# Nanobody variants against a Corynebacterium barstar domain protein

The target was a barstar (barnase inhibitor) domain-containing protein from Corynebacterium.

Target sequence: MPTSISVSRIRSLDEFYASVMAQLEPSRSAPRNLDGLADVLREFHVTRINCSSWQLSVADSERVMHVLVDERIALVITP

Starting nanobody (VHH), numbered sequentially along the chain: QVQLVESGGGLVQPGGSLRLSCAASGFTPSFLFTYWVRQPPGKGLEWVSGINHSGNVFIYADSVEGRFTIIRDNDKKMVYLQMTSLKTEDTAVYYCAKGFYRGGKIQILYEGQGTQVTVSS

Predicted starting complex, target first:
Amino acid sequence: MPTSISVSRIRSLDEFYASVMAQLEPSRSAPRNLDGLADVLREFHVTRINCSSWQLSVADSERVMHVLVDERIALVITP
Amino acid sequence: QVQLVESGGGLVQPGGSLRLSCAASGFTPSFLFTYWVRQPPGKGLEWVSGINHSGNVFIYADSVEGRFTIIRDNDKKMVYLQMTSLKTEDTAVYYCAKGFYRGGKIQILYEGQGTQVTVSS
């Protein structure tokens, strides 16, 4: 059941939410906040996110990374 | 003040493996990344890999992705670079560094003295 997803060119939180949901179930609305993101990642048993070009601000990156730590999800970045 | 000491370099044949170690001392804010950077002979520094304090965010240069693995042990204040499938172009002095990852770029605040890796037949 573990799921690994790949997203690219992430420049904002909204873009990350949309990219993640598109990889999991594109017919559903994307999460609207970090709590919604956490719920979706847990629902789909995501354990790893691969990202080419991670361009979030430091503050937004730390907020996302906090969620990923709590959900035990690896983020693998190739700039 | 943070101090970083690298070890584990050596001479290895192409296709071989090495594991580099970085020992850190001093206080490190949790938002800093630990990086491996390298300097090939006669060239500038190249970024290789990075890991955040929590150990769940990994950054790899395209040239090493799939061959190198960065590993963190917070209890021992150690970061490792497990290198496999080594190529002659991996020959360099490897430095452990700490700093920010921001907007697709790294900013180095601290770095060590380096450890030599030579990949040669």
């Amino acid at each position: 059941m573990p799921t690994s997803i790949s997203v690219s060119r992430i420049r904002s939180l909204d873009e990350f939410y949309a990219s993640v949901m598109a990889q999991l179930e594109p017919s559903r609305s994307a999460p609207r906040n970090l709590d919604g993101l956490a719920d979706v990642l847990r629902e789909f048993h995501v354990t790893r996110i691969n990202c080419s070009s991670w361009q979030l601000s430091v503050a937004d990156s730390e907020r996302v990374m906090h969620v990923l730590v709590d959900e035990r999800i690896a983020l693998v970045i190739t700039p | 003040q943070v101090q970083l000491v690298e070890s584990g370099g050596g001479l290895v044949q192409p296709g071989g493996s090495l594991r580099l170690s970085c020992a850190a001392s001093g206080f490190t804010p949790s938002f800093l990344f630990t990086y491996w950077v390298r300097q090939p002979p006669g060239k500038g520094l190249e970024w290789v890999s990075g890991i955040n304090h929590s150990g769940n965010v990994f950054i790899y240069a395209d040239s090493v992705e799939g061959r190198f693995t960065i590993i963190r042990d917070n209890d021992k204040k150690m970061v490792y670079l497990q290198m496999t499938s080594l190529k002659t172009e991996d020959t360099a002095v490897y430095y452990c560094a700490k700093g920010f990852y921001r907007g697709g770029k790294i900013q180095i605040l601290y770095e060590g003295q380096g450890t030599q890796v030579t990949v040669s037949s």

All structures and binding effects described here were predicted by computer, not measured.

## The CDR3 loop and the strand pairing

The first variant carried Gly103→His in CDR3, the binder's third antigen-binding loop, where glycine had only grazed the target's Trp54, Gln55 and Leu56. With this edit, predicted binding came out about equal to that of the starting design. His103 hydrogen-bonded to the backbone of target Gln55, made a backbone-to-backbone bond with Leu56 and rested against Ser57. These added contacts brought no clear benefit, so the starting design remained the parent sequence, the best so far and the basis for the next variant.

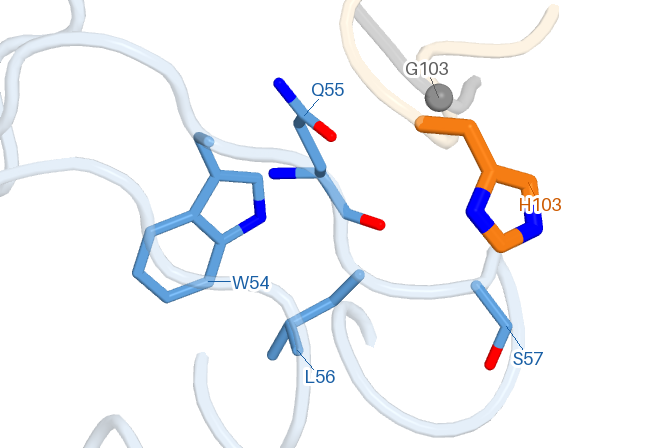
Binder edit Gly103→His, with the old residue in gray, the new one in orange and target Trp54, Gln55, Leu56 and Ser57 in blue. Each close-up shows one of several predicted models, with close polar atoms joined by dashes; some don't hold up in repeat predictions, and the text doesn't count them.

Asn56→Ser and Phe58→Ile came together in the binder's CDR2 region. Asn56 had touched target Val69 and hydrogen-bonded to the backbones of Ile73 and Leu75. Phe58 had lain against target Val76 and paired its backbone with Leu75 and Ile77, as neighboring strands do in a sheet. I'd call this pair a loser for predicted binding. No reliable bound arrangement emerged. The smaller side chains may have supported the strand pairing less well, but neither edit could be blamed individually.

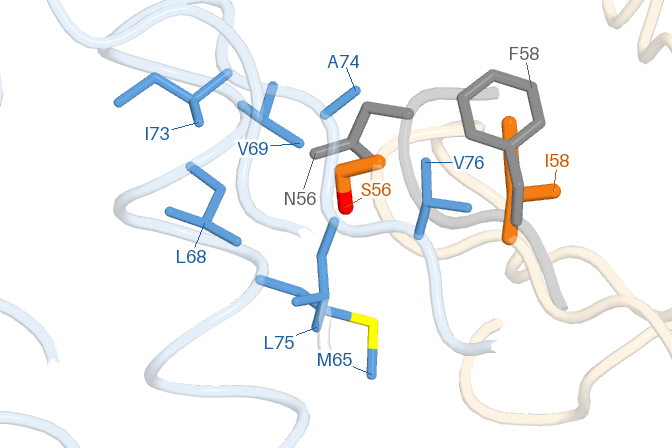
Binder edits Asn56→Ser and Phe58→Ile near target Val69, Ile73, Leu75 and Val76.

Tyr101→Ser replaced a CDR3 ring that had packed against the target's Trp54, Ile77 and Pro79. Following this edit, the nanobody was predicted to bind more weakly. It could not be placed on the target with confidence. Serine keeps a hydroxyl but has little nonpolar surface, so losing the ring was the likely cost.

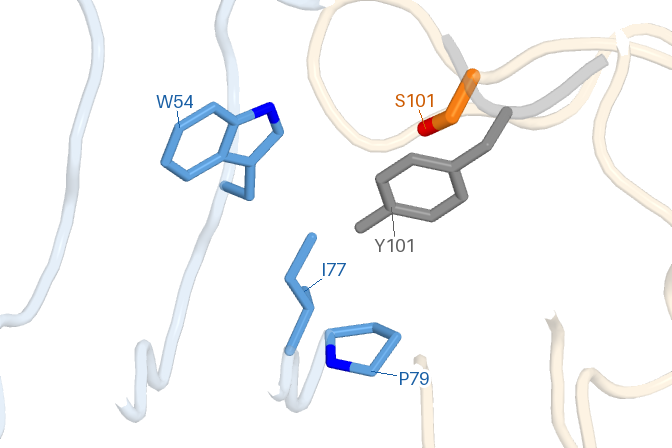
Binder edit Tyr101→Ser beside target Trp54, Ile77 and Pro79.

Gly104→Ala added a methyl group where the binder had just brushed target Trp54 and Pro79. Relative to the parent sequence, modelled binding was essentially unchanged, and the edit was not kept. Ala104 still brushed Trp54, while binder Tyr101 lost its packing against target Pro79, suggesting that this particular contact was dispensable.

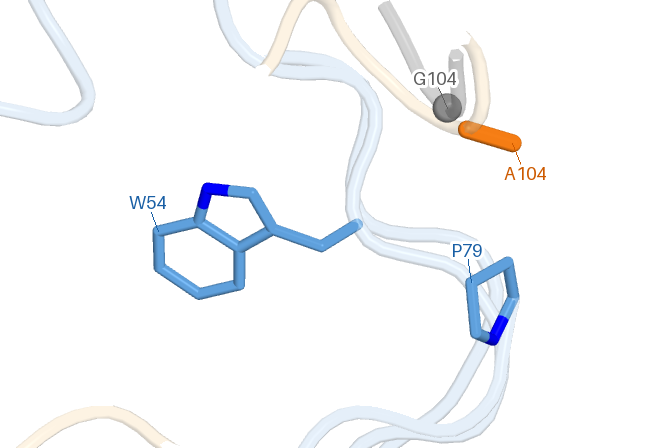
Binder edit Gly104→Ala near target Trp54 and Pro79.

Tyr101→Phe removed only the hydroxyl from the ring that met target Trp54, Ile77 and Pro79. This left predicted affinity about as it was, and tyrosine stayed. Phe101 kept the contacts with Ile77 and Pro79, though not Trp54. Set beside the serine variant, this suggested that the aromatic ring mattered more than its hydroxyl.

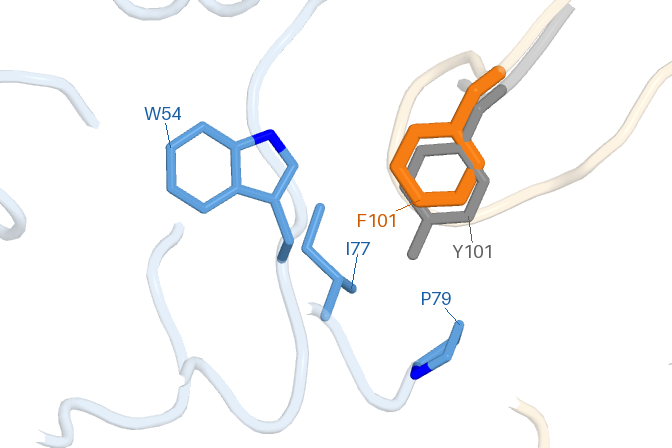
Binder edit Tyr101→Phe with target Trp54, Ile77 and Pro79.

## Side chains along the paired strand

Val57→Thr changed a binder residue that had nestled against Met65 on the target's helix and Leu75 on its strand. With threonine there, computed binding came out weaker than for the parent sequence. The model gave no dependable complex. Threonine has nearly valine's shape but swaps a methyl for a hydroxyl, which probably sat poorly between two nonpolar neighbors. Burying a hydroxyl is costly unless it finds a partner to replace water.

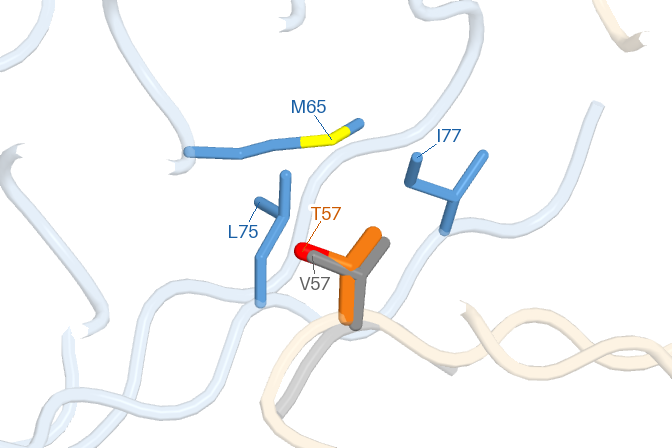
Binder edit Val57→Thr, laid onto the parent's pose, with target Met65, Leu75 and Ile77.

Ile59→Val trimmed one carbon from a binder side chain in contact with target Ile77 and Pro79. I'd count this edit as a loss for predicted binding. The variant's position on the target was uncertain, so its contacts could not be read. Because both residues are nonpolar and branched, isoleucine's extra reach was plausibly what counted.

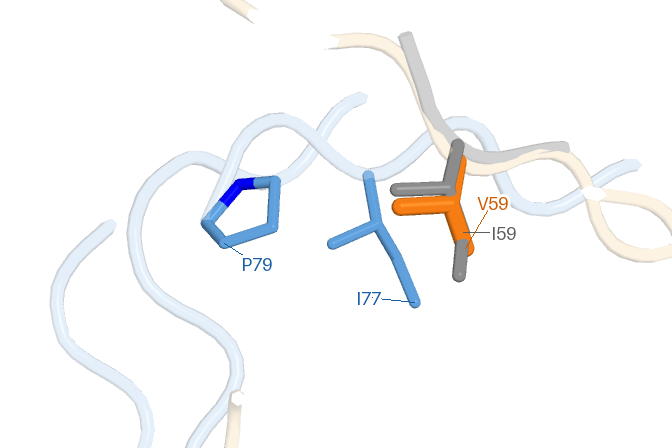
Binder edit Ile59→Val beside target Ile77 and Pro79.

Asn56→Phe put a large ring where asparagine had touched target Val69 and bonded to the backbones of Ile73 and Leu75. Following this edit, the binder was expected to hold the target more weakly. No trustworthy pose was found. Phenylalanine's side chain cannot donate the hydrogen bond to Ile73, and its bulk may also have crowded the paired strands.

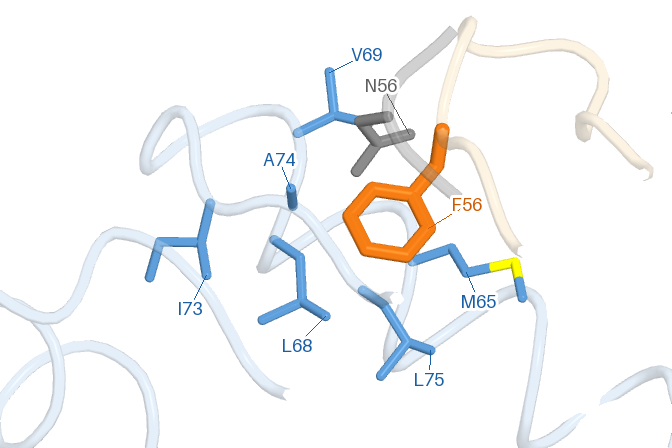
Binder edit Asn56→Phe among target Leu68, Val69, Ile73 and Leu75.

## The rim and the target's helix

Gly104→Ile placed a branched side chain at the CDR3 position that had skimmed target Trp54 and Pro79. Against the parent sequence, predicted binding held about steady, and glycine was retained. Ile104 made only glancing contact with target Gln55. Like alanine before it, it apparently found little to grip and little to collide with.

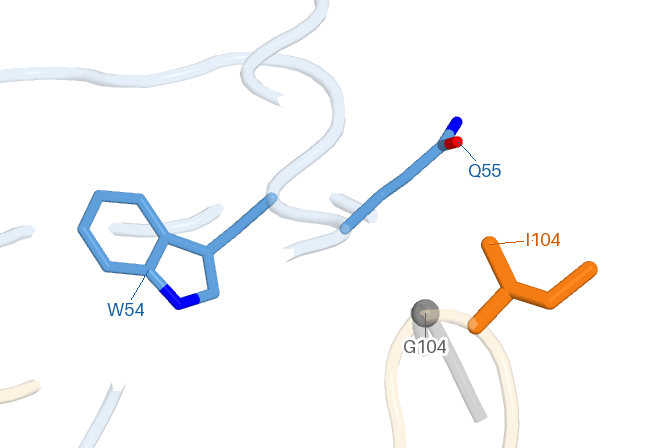
Binder edit Gly104→Ile near target Trp54 and Gln55.

In the binder's CDR1, Phe31→Trp enlarged a ring that had scarcely reached Glu62 on the target's helix. The edit left computed affinity much the same and was not carried forward. Trp31 touched Glu62 just as lightly, so the larger ring seemed to add no useful packing.

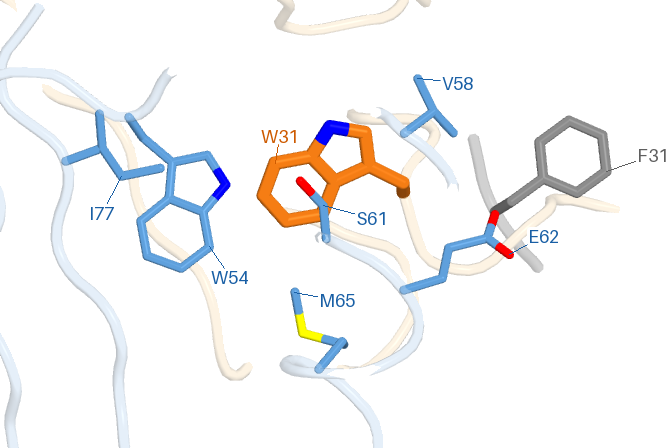
Binder edit Phe31→Trp with target Val58, Ser61, Glu62 and Met65.

Ser54→Ile and Tyr101→Met were made together. Binder Ser54, in CDR2, had been in faint contact with target Val69, while Tyr101 had leaned on target Trp54, Ile77 and Pro79. With both edits, predicted binding came out weaker than for the parent sequence. The complex was too uncertain to show new contacts. Losing the ring at 101 would fit the earlier serine result, but a cost from Ile54 could not be excluded.

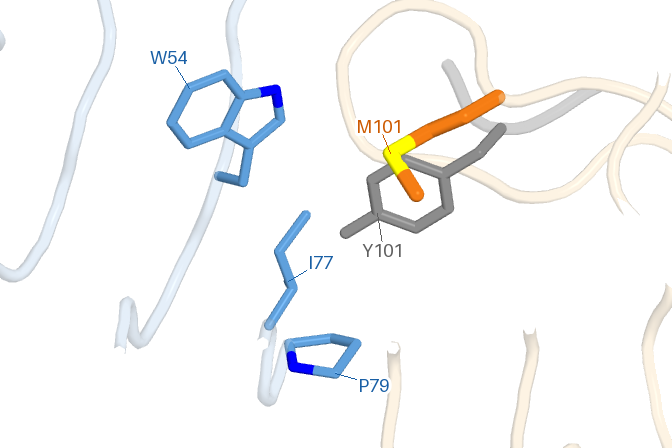
Binder edit Tyr101→Met beside target Trp54, Ile77 and Pro79.

Ser54→Tyr changed only that binder serine, with its faint contact to target Val69. I'd call this edit a winner for predicted binding, and the variant became the parent sequence. Tyr54 lay against Met65, His66 and Val69 of the target's helix, probably covering surface that serine was too short to reach. Binder Tyr101 lost its contact with target Pro79, another sign that this contact could be spared.

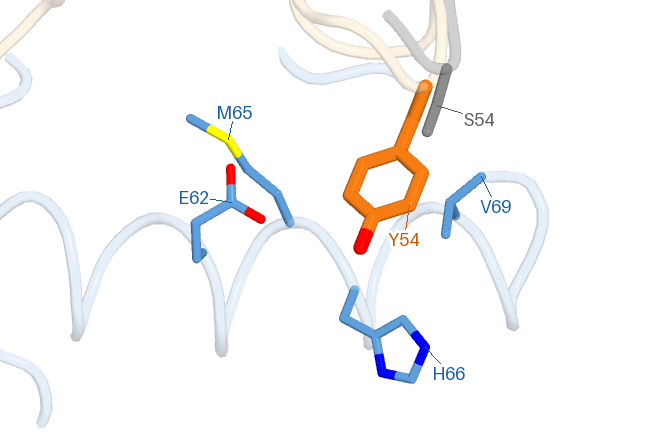
Binder edit Ser54→Tyr with target Glu62, Met65, His66 and Val69.

## CDR3 and the target's segment from Gln55 to Val58

Arg102→Asp and Gly103→Asn altered adjacent binder residues. Arg102 had rested on target Val58, and Gly103 had lightly touched target Gln55 and Leu56. Following these edits, the nanobody was predicted to bind more strongly, and both joined Tyr54 in the parent sequence. Asp102 kept the Val58 packing and added a hydrogen bond to that residue's backbone. Asn103 paired its backbone with target Leu56 and bonded to the backbone of Ser57.

Short polar side chains suit exposed backbone groups, and these may have fastened the loop to the target. Neither edit could take the credit alone, however, and His103 had made similar bonds without a predicted gain.

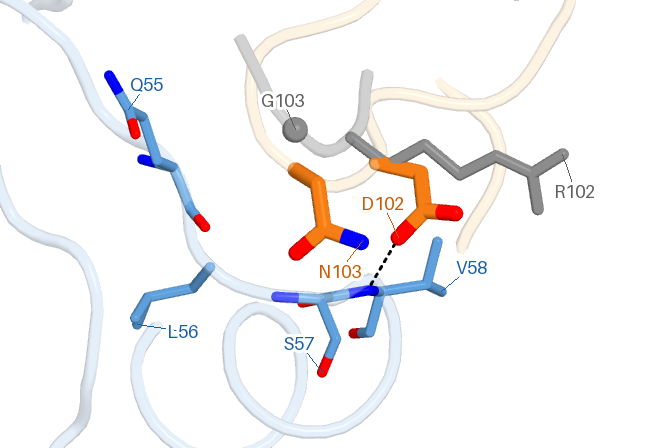
Binder edits Arg102→Asp and Gly103→Asn along target Gln55, Leu56, Ser57 and Val58.

Phe100→Leu put a smaller nonpolar side chain in place of a binder ring that had pressed against target Val58. Relative to the parent sequence, modelled binding improved, and the edit was carried forward. Leu100 hardly touched Val58, so the contacts did not explain the gain. One untested possibility was that leucine let the loop settle more comfortably.

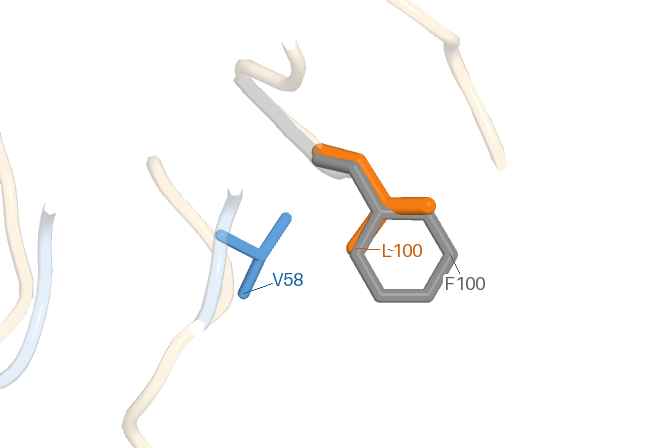
Binder edit Phe100→Leu beside target Val58.

## Contacts from the target's Met65 to Pro79

Ile59→Gly removed the binder side chain that had spanned target Ile77 and Pro79. This sharply weakened predicted affinity. No convincing bound structure was obtained. Glycine offers no side-chain packing and makes a strand more flexible, so both effects may have contributed. Together with the valine variant, it pointed to a need for isoleucine's full nonpolar bulk.

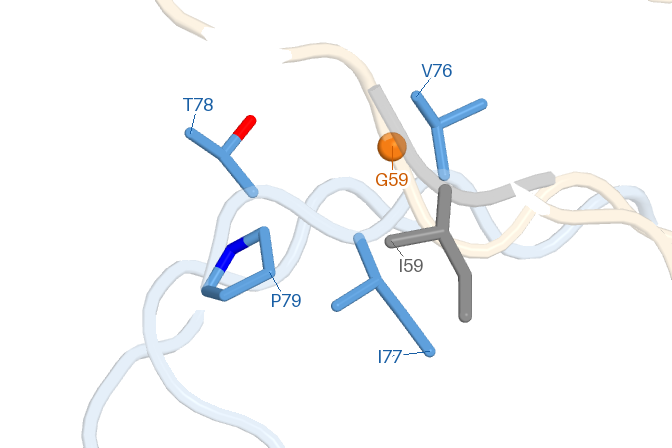
Binder edit Ile59→Gly, laid onto the parent's pose, with target Val76, Ile77, Thr78 and Pro79.

Val57→Ile added one carbon to the binder residue seated against target Met65 and Leu75. With isoleucine, predicted binding came out weaker than for the parent sequence. Ile57 kept both contacts, but the surroundings shifted. Binder Phe33 lost target Met65, and binder Tyr54 lost the packing and hydrogen bond that it had by then with target His66. Contacts gained by binder Tyr54, Phe58 and Glu65, with target Met65, Val76 and Thr78 respectively, apparently did not compensate. The extra bulk may have nudged the binder out of its best fit with the helix.

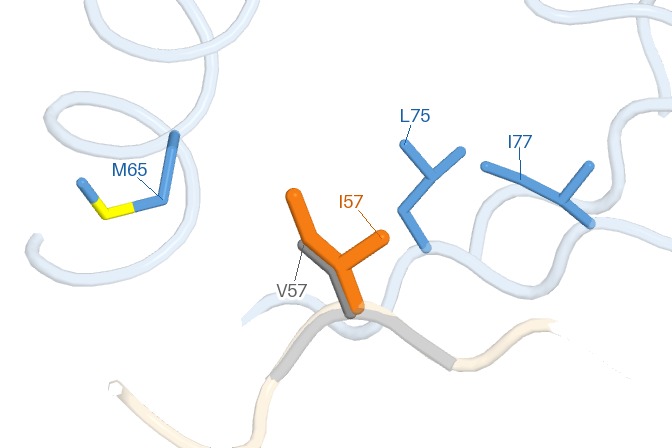
Binder edit Val57→Ile with target Met65, Leu75 and Ile77.

Asn56→Arg and Asn103→Leu replaced two binder asparagines. Asn56 had contacted target Val69 and bonded to the backbones of Ile73 and Leu75, while Asn103 had bonded to those of target Leu56 and Ser57. I'd call the combination a heavy loss for predicted binding. It yielded no reliable placement on the target. Arginine may have been too long for the site, and leucine's side chain cannot form hydrogen bonds, but the two effects could not be separated.

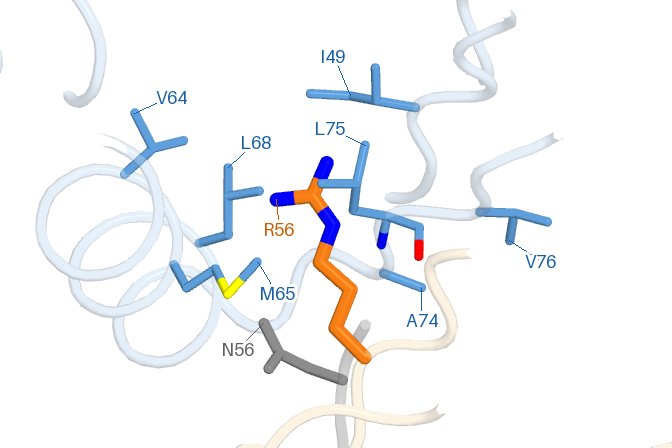
Binder edit Asn56→Arg, laid onto the parent's pose, near target Met65, Leu68, Ala74 and Leu75.

## The whole interface

The best design was the variant that added Phe100→Leu to Ser54→Tyr, Arg102→Asp and Gly103→Asn. Its predicted binding was far better than that of the starting design, and its interface was modelled with confidence.

Final sequence: QVQLVESGGGLVQPGGSLRLSCAASGFTPSFLFTYWVRQPPGKGLEWVSGINHYGNVFIYADSVEGRFTIIRDNDKKMVYLQMTSLKTEDTAVYYCAKGLYDNGKIQILYEGQGTQVTVSS

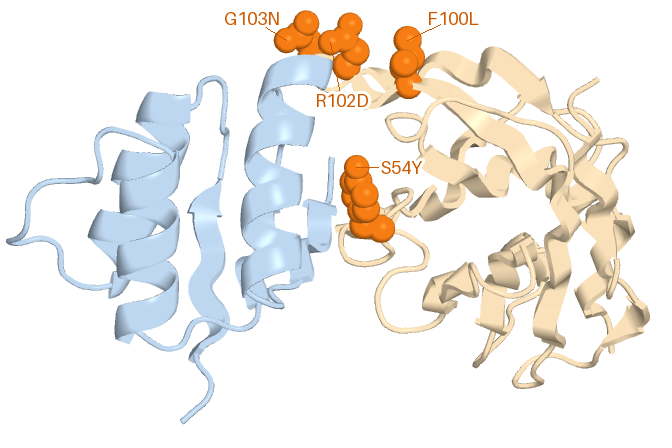
The final complex, with the target in pale blue, the binder in pale orange and the side chains that differ from the start as orange spheres.

The predictions favored a binder that paired with the target's strand, using the backbones of binder Asn56, Phe58 and Tyr60 against target Leu75 and Ile77. Nonpolar packing surrounded this pairing, including binder Phe33 on target Met65 and binder Trp47 on target Pro79. Among the residues tried, binder position 57 did best with valine, which is small and nonpolar, and position 59 with the longer isoleucine. Position 56 did best with asparagine, whose compact amide could reach the target's backbone. At 101, either tyrosine or phenylalanine supplied a ring against target Ile77.

Around that core, the predictions favored binder Tyr54 against the helix at target His66, leucine over phenylalanine at binder position 100, and the short polar pair Asp102 and Asn103 along the target's backbone from Leu56 to Val58. Extra bulk at binder positions 31 and 104 made little difference. The edits to avoid, by these predictions, were shortening Ile59, making Val57 polar or larger, putting a bulky residue in place of Asn56, and taking the ring away from position 101.